Q: The target is the ATP-dependent RNA helicase dbp10 from Mucor: MAHSNLPQPAIFNHVKHHYDELTTTLQPFLDRHAPNASKLTIDDDNVGRGLICAFANGSSKIEGVMLYLKKPEIQRYLEKQGYKCTPCPASTVIQCVMTNKSSSSLAKL

The starting nanobody, numbered sequentially along its chain, is: QLQLVESGGGLVQAGGSMRLSCAASRNIDSYTMGWHRQAPGKQRELVAKIALGFITYADSVKGRFTISRDNTKNTVYLQMNSLKVEDTAVYYCAARSAETGKYYWGQGTQVTVSS

A model of the two together, with the target as the first chain:
Amino acid sequence: MAHSNLPQPAIFNHVKHHYDELTTTLQPFLDRHAPNASKLTIDDDNVGRGLICAFANGSSKIEGVMLYLKKPEIQRYLEKQGYKCTPCPASTVIQCVMTNKSSSSLAKL
Amino acid sequence: QLQLVESGGGLVQAGGSMRLSCAASRNIDSYTMGWHRQAPGKQRELVAKIALGFITYADSVKGRFTISRDNTKNTVYLQMNSLKVEDTAVYYCAARSAETGKYYWGQGTQVTVSS
Repeated sequence: MAHSNLPQPAIFNHVKHHYDELTTTLQPFLDRHAPNASKLTIDDDNVGRGLICAFANGSSKIEGVMLYLKKPEIQRYLEKQGYKCTPCPASTVIQCVMTNKSSSSLAKL
Repeated sequence: QLQLVESGGGLVQAGGSMRLSCAASRNIDSYTMGWHRQAPGKQRELVAKIALGFITYADSVKGRFTISRDNTKNTVYLQMNSLKVEDTAVYYCAARSAETGKYYWGQGTQVTVSS
């Protein structure tokens, strides 16, 4: 049996951290990196943490952050921001691309 | 195509230490790098992985094994301390694309821990 890293909600470091992750970590990451990213990806680490990566245009380097949020929560948050998220075939990775050019920080100009 | 080559395996006495290396044929910045192992008659299992500096260990190796990466050398390491007979296995380097989730595997290196 592979290492058993089942998600443990209580070990996910408190319910309060779930809501704080959106406002203090995920949204600032998006604000900083998403405008210059051709796509984002979402995955998990099999222990209840979500990984989000931004793939910058014209650079081989990626930016990423690990969140105490599950993949579906991250996906729903991105979809509300105007991303279309599509699972990669035969993998747990979800690719997300912005489909609304006005949904970013410039949406109210 | 990403190629992975493991080195550093061999025979070691229980309680001893060993360091595995995995050299990648290209930049690994966008890959989750990891070590898996397969003991005789058992299924391959995750030992350790490192994704953009975030590290996960199997419970059976926590506190004894340390994964690290040197992106300037496209190399990933597994430092194994306090080795036990049950650590005997073929150890495989793995790279998983952060973009697609596609896996690339090395050929494996045998680690044998004698009592």

A: Every structure and every effect on binding here is a computational prediction, not a measurement.

Q: The first step is F54P in the binder's CDR2, where phenylalanine rests against target V65 and M66. Is the target predicted to be bound less tightly afterwards?

A: Yes, far less tightly, so the starting design remains the current lead. The variant has no reliable bound position. Proline removes the aromatic surface and constrains the backbone, and either could be responsible.

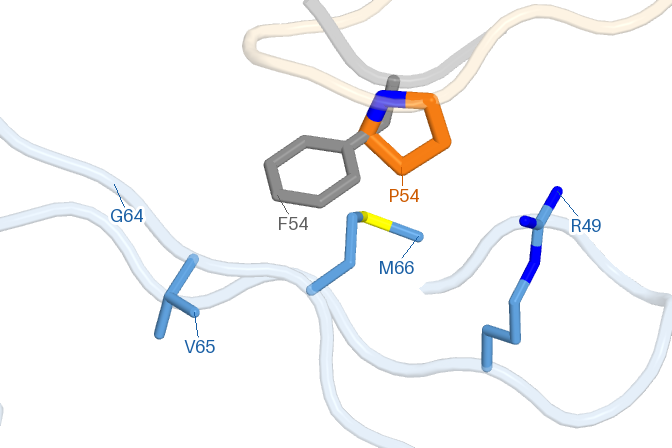
F54P near target R49, G64, V65 and M66, with the old side chain gray, the new one orange and target residues blue. Here and below, any dashes link polar atoms that lie close in one sampled model; the text goes by what most predictions agree on, which may be fewer bonds.

Q: In CDR3, R96 forms a salt bridge with target D43 and a hydrogen bond to T92. Does R96K strengthen or weaken the modelled complex?

A: It strengthens it, and the variant becomes the current lead. Lysine keeps both interactions, so the contacts don't explain the gain. Its smaller charged tip may simply fit more easily.

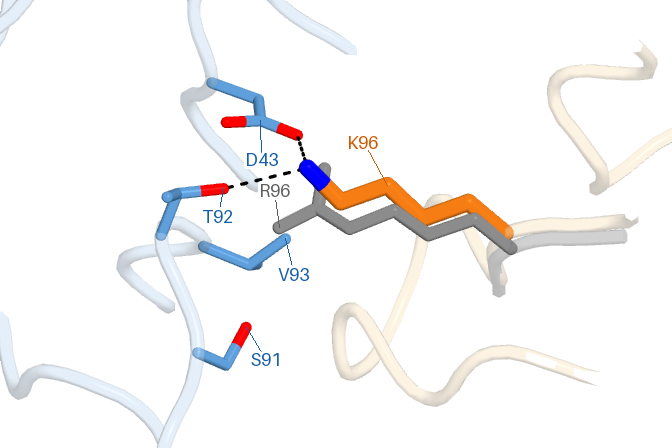
R96K beside target D43, S91, T92 and V93.

Q: E99 in CDR3 lies against target K39 and F55, with a salt bridge to K39 and a backbone hydrogen bond to Q95. Does E99I favour or disfavour binding?

A: It is predicted to disfavour binding strongly and is dropped. No dependable complex emerges. Isoleucine cannot pair with the amino group of K39, which is probably a costly loss.

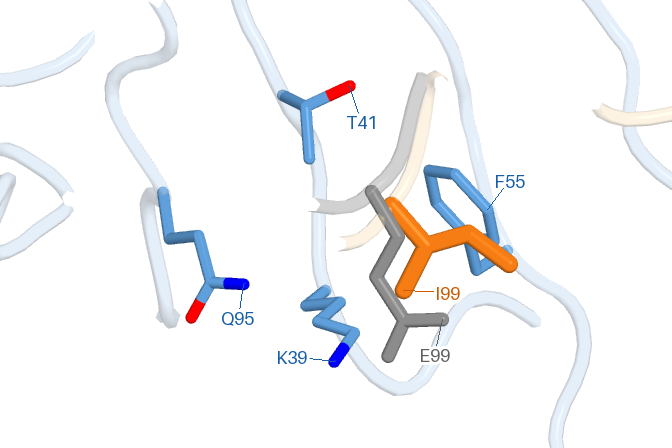
E99I laid onto the earlier design's pose, with target K39, T41, F55 and Q95.

Q: E99D shortens that same partner of target K39. Is this variant expected to be a poorer binder than the current lead?

A: No, a roughly equivalent one, and E99 stays. Aspartate keeps the salt bridge, the F55 contact and the backbone bond to Q95. It loses packing against K39 but adds a hydrogen bond to Q95, so the site seems to accept either length of acid.

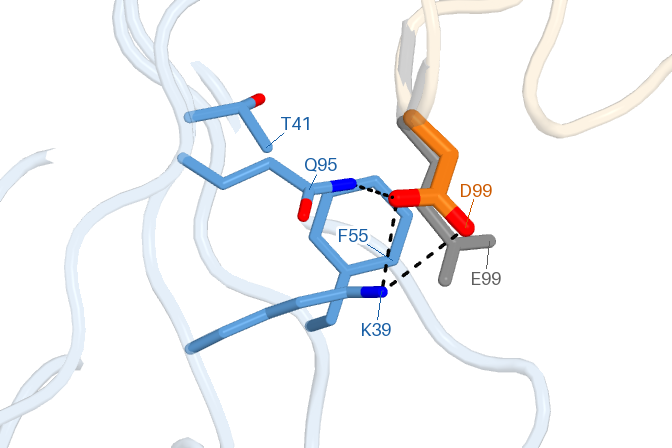
E99D among target K39, T41, F55 and Q95.

Q: E99F puts an aromatic ring where glutamate meets target K39 and F55. What does it do to the interaction?

A: It greatly loosens the predicted interaction and is not kept. The binder cannot be placed with confidence. A ring might suit F55, but this one has no polar group to hydrogen-bond with K39.

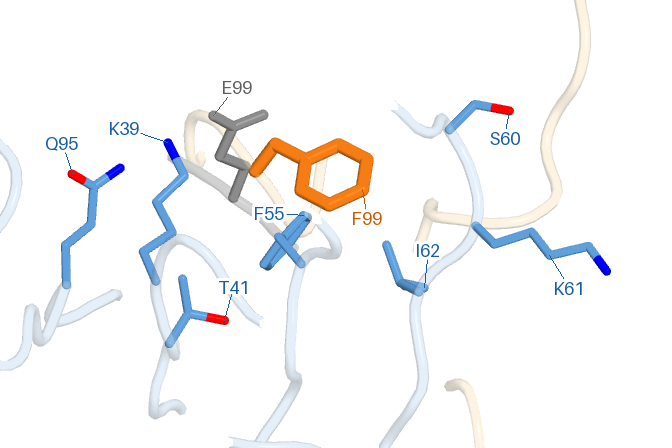
E99F laid onto the earlier design's pose, with nearby target residues including K39, F55, I62 and Q95.

Q: K96T replaces the lysine that bonds to target D43 and T92. Will the target be held less tightly?

A: Yes, far less tightly in the prediction, so K96 stays. No convincing binding arrangement appears. Threonine is short and neutral, and the likely cost is the salt bridge that both arginine and lysine make with D43.

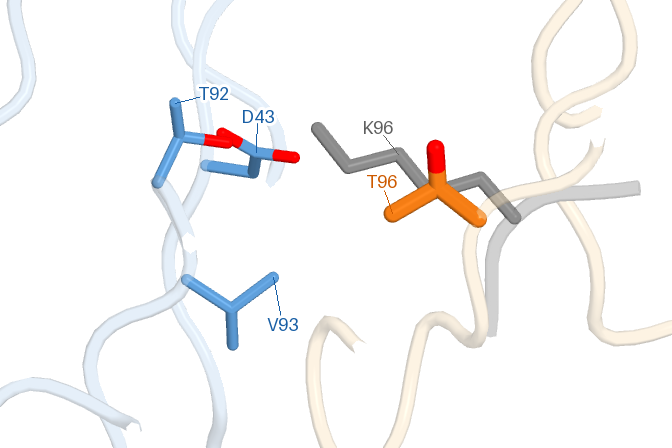
K96T beside target D43, T92 and V93.

Q: G53 in CDR2 has no consistent contact with the target. Does G53Q strengthen or weaken the complex?

A: It strengthens the computed complex and joins R96K in the current lead. Glutamine makes no lasting contact either, so any explanation is indirect. Replacing a flexible glycine may steady the loop between the binder's L52 and F54, which both touch the target.

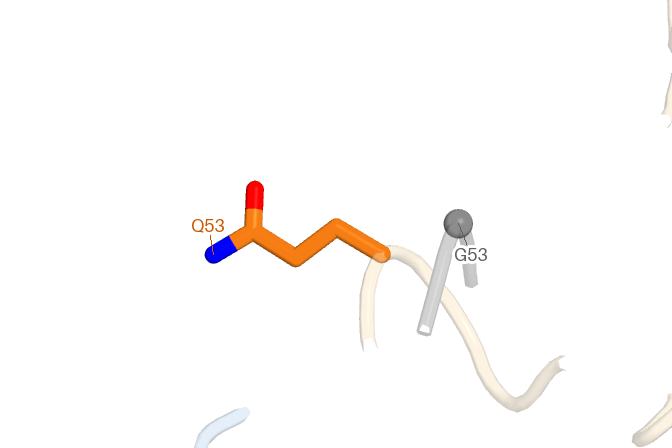
G53Q, with no target residue close enough to be drawn.

Q: D29 in CDR1 only grazes target S60 and I62. Comment on whether D29L favours or disfavours binding.

A: It disfavours predicted binding, and D29 is retained. Leucine brushes the same residues just as lightly, while the binder's F54 loses its contact with target V65. The substitution may shift how the loops sit without gaining any useful hydrophobic packing.

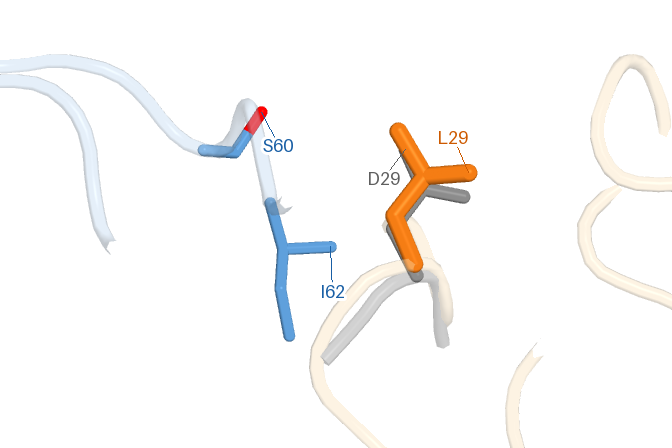
D29L near target S60 and I62.

Q: G101 in CDR3 makes only glancing contact with target S91 and V93. Is the G101W variant a poorer binder than the current lead?

A: Yes, it is predicted to be much poorer and is set aside. Its position on the target becomes uncertain. There may be no room for tryptophan, or the loop may need a backbone shape that glycine adopts more readily.

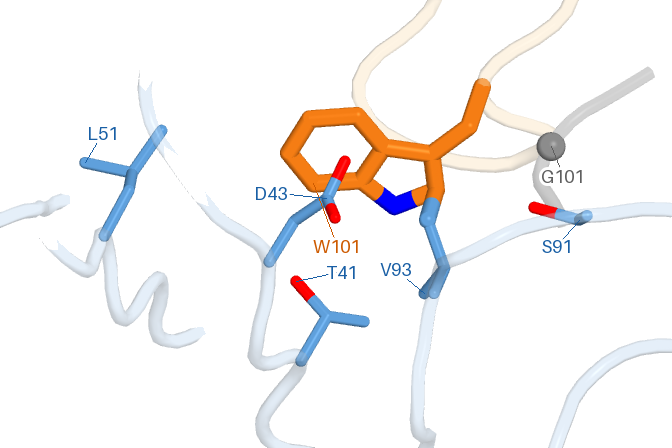
G101W with target T41, D43, L51, S91 and V93.

Q: The next step, E99Y, returns to the glutamate that contacts target K39, F55 and Q95. Say what it does to the interaction.

A: Nothing notable; the modelled interaction holds, and the current lead keeps E99. Tyrosine lies against K39 and F55, preserves the backbone bond to Q95 and hydrogen-bonds to K39. It differs from phenylalanine only by a hydroxyl, which suggests that K39 needs a polar partner, though not necessarily a charged one.

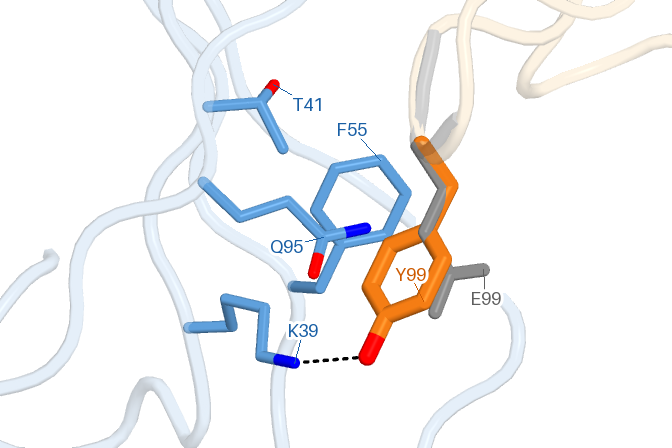
E99Y among target K39, T41, F55 and Q95.

Q: L52 in CDR2 sits against target I62 and G64. Is the target expected to be bound less tightly after L52S?

A: Yes, much less tightly, so leucine stays. The variant finds no well-defined place on the target. Small, polar serine probably cannot cover the nonpolar patch on this target strand as leucine does.

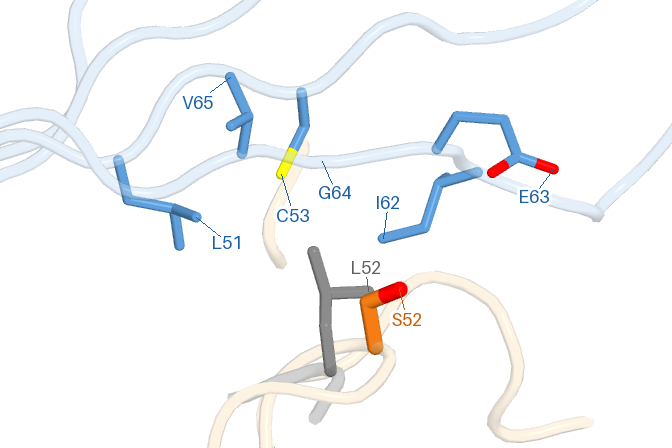
L52S with target L51, C53 and I62 through V65.

Q: K96W exchanges the partner of target D43 and T92 for tryptophan. Does that strengthen or weaken the complex?

A: It weakens the predicted complex severely and is discarded. There is no trustworthy bound structure to inspect. Since small threonine and bulky tryptophan both fare badly, the missing positive charge beside D43 is the simplest shared explanation.

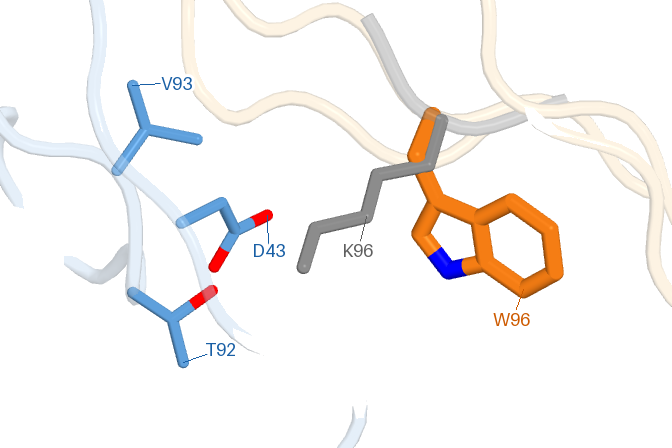
K96W laid onto the earlier design's pose, with target D43, T92 and V93.

Q: F54I puts a branched side chain in place of the ring on target V65 and M66. Does it favour or disfavour binding?

A: It is computed to disfavour binding, so F54 remains. Isoleucine still reaches M66 but no longer V65. Hydrophobic character alone seems insufficient: the broad ring probably spans a surface that neither isoleucine nor proline can.

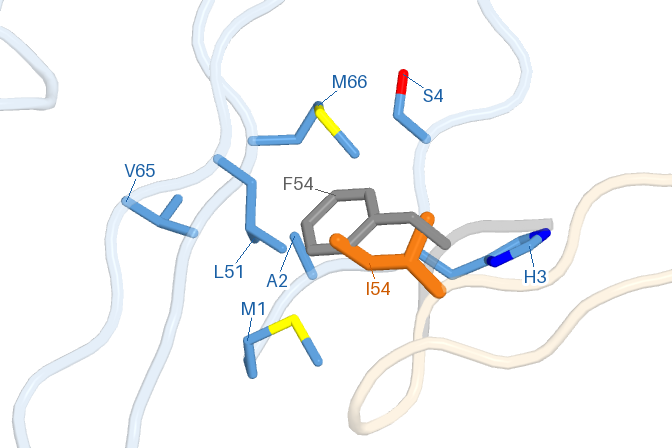
F54I with target L51, V65, M66 and M1 through S4.

Q: E99V replaces the glutamate at target K39, F55 and Q95 with valine. Is this a poorer binder than the current lead?

A: Yes, a far poorer one by prediction, and it is not carried forward. No clear binding mode results. Like isoleucine and phenylalanine, valine lacks the side-chain oxygen that glutamate, aspartate and tyrosine offer K39, which plausibly separates the two groups.

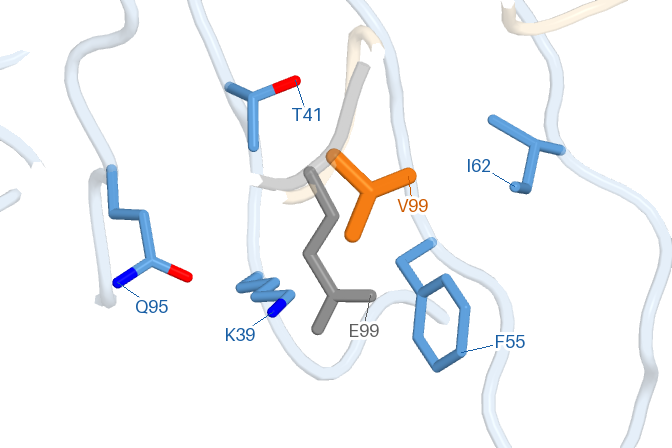
E99V among target K39, T41, F55, I62 and Q95.

Q: A98 in CDR3 makes a backbone hydrogen bond to target T41. What does A98I do to the interaction?

A: It tightens the predicted interaction greatly and enters the current lead. Isoleucine gives up the T41 bond and settles against target C53 and F55, probably covering hydrophobic surface that alanine is too small to reach. Elsewhere, binder K49 gains contact with target D45, and binder F54 with target L51 and G64, while binder S30 leaves target I62. Some of the benefit may therefore come from a reseating of the interface.

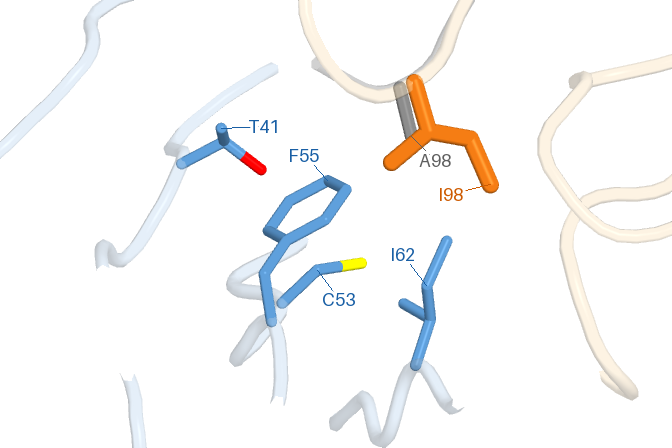
A98I beside target T41, C53, F55 and I62.

Q: I98Q swaps that isoleucine on target C53 and F55 for glutamine. Will the target be bound less tightly?

A: Yes, less tightly as modelled, so I98 stays. Glutamine restores the backbone bond to target T41, hydrogen-bonds to D43 and lies against D43 and L51, leaving C53 and F55. Binder F54 loses target L51 and G64, while binder S30 regains target I62 and binder K96 meets target V93. The backbone bond to target S91 passes from binder T100 to G101. The new contacts apparently do not repay the lost hydrophobic packing.

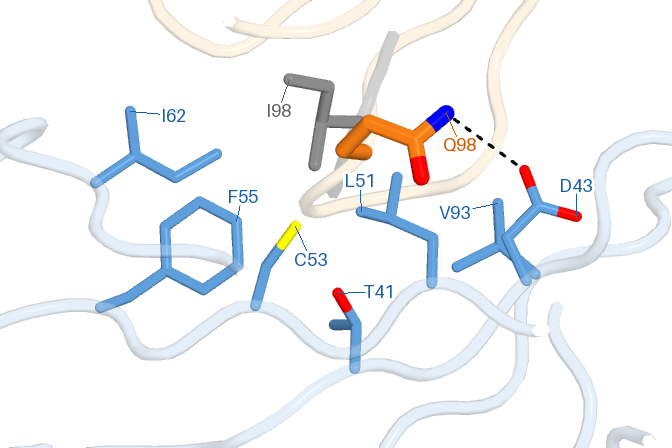
I98Q with nearby target residues including T41, D43, L51, C53 and F55.

Q: Which design ranks best overall?

A: The one carrying G53Q+R96K+A98I, which has a confidently modelled interface and is predicted to bind far better than the start: QLQLVESGGGLVQAGGSMRLSCAASRNIDSYTMGWHRQAPGKQRELVAKIALQFITYADSVKGRFTISRDNTKNTVYLQMNSLKVEDTAVYYCAAKSIETGKYYWGQGTQVTVSS

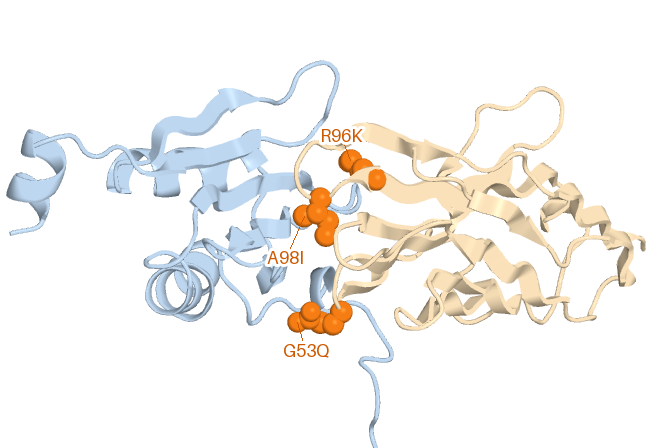
The whole final complex, with the target pale blue, the binder pale orange and side chains that differ from the start as orange spheres.

Q: What does this target want from a binder?

A: The predictions favour hydrophobic cover for the target's strands: binder L52 on target I62, an aromatic F54 across target L51, G64, V65 and M66, and I98 on target C53 and F55. They also favour a positive charge at binder position 96 facing target D43, with lysine ahead of arginine. Position 99 appears to need a side chain that can bond to target K39 while touching F55, and glutamate, aspartate and tyrosine serve about equally. At position 53, glutamine is preferred to glycine despite making no steady contact.

Binder K49, I55, T56 and T100 add hydrogen bonds, but no substitution tests their importance. The predictions argue against purely nonpolar residues at 99, neutral ones at 96, polar replacements at 52 or 98, removing the ring at 54, leucine at 29 and tryptophan at 101.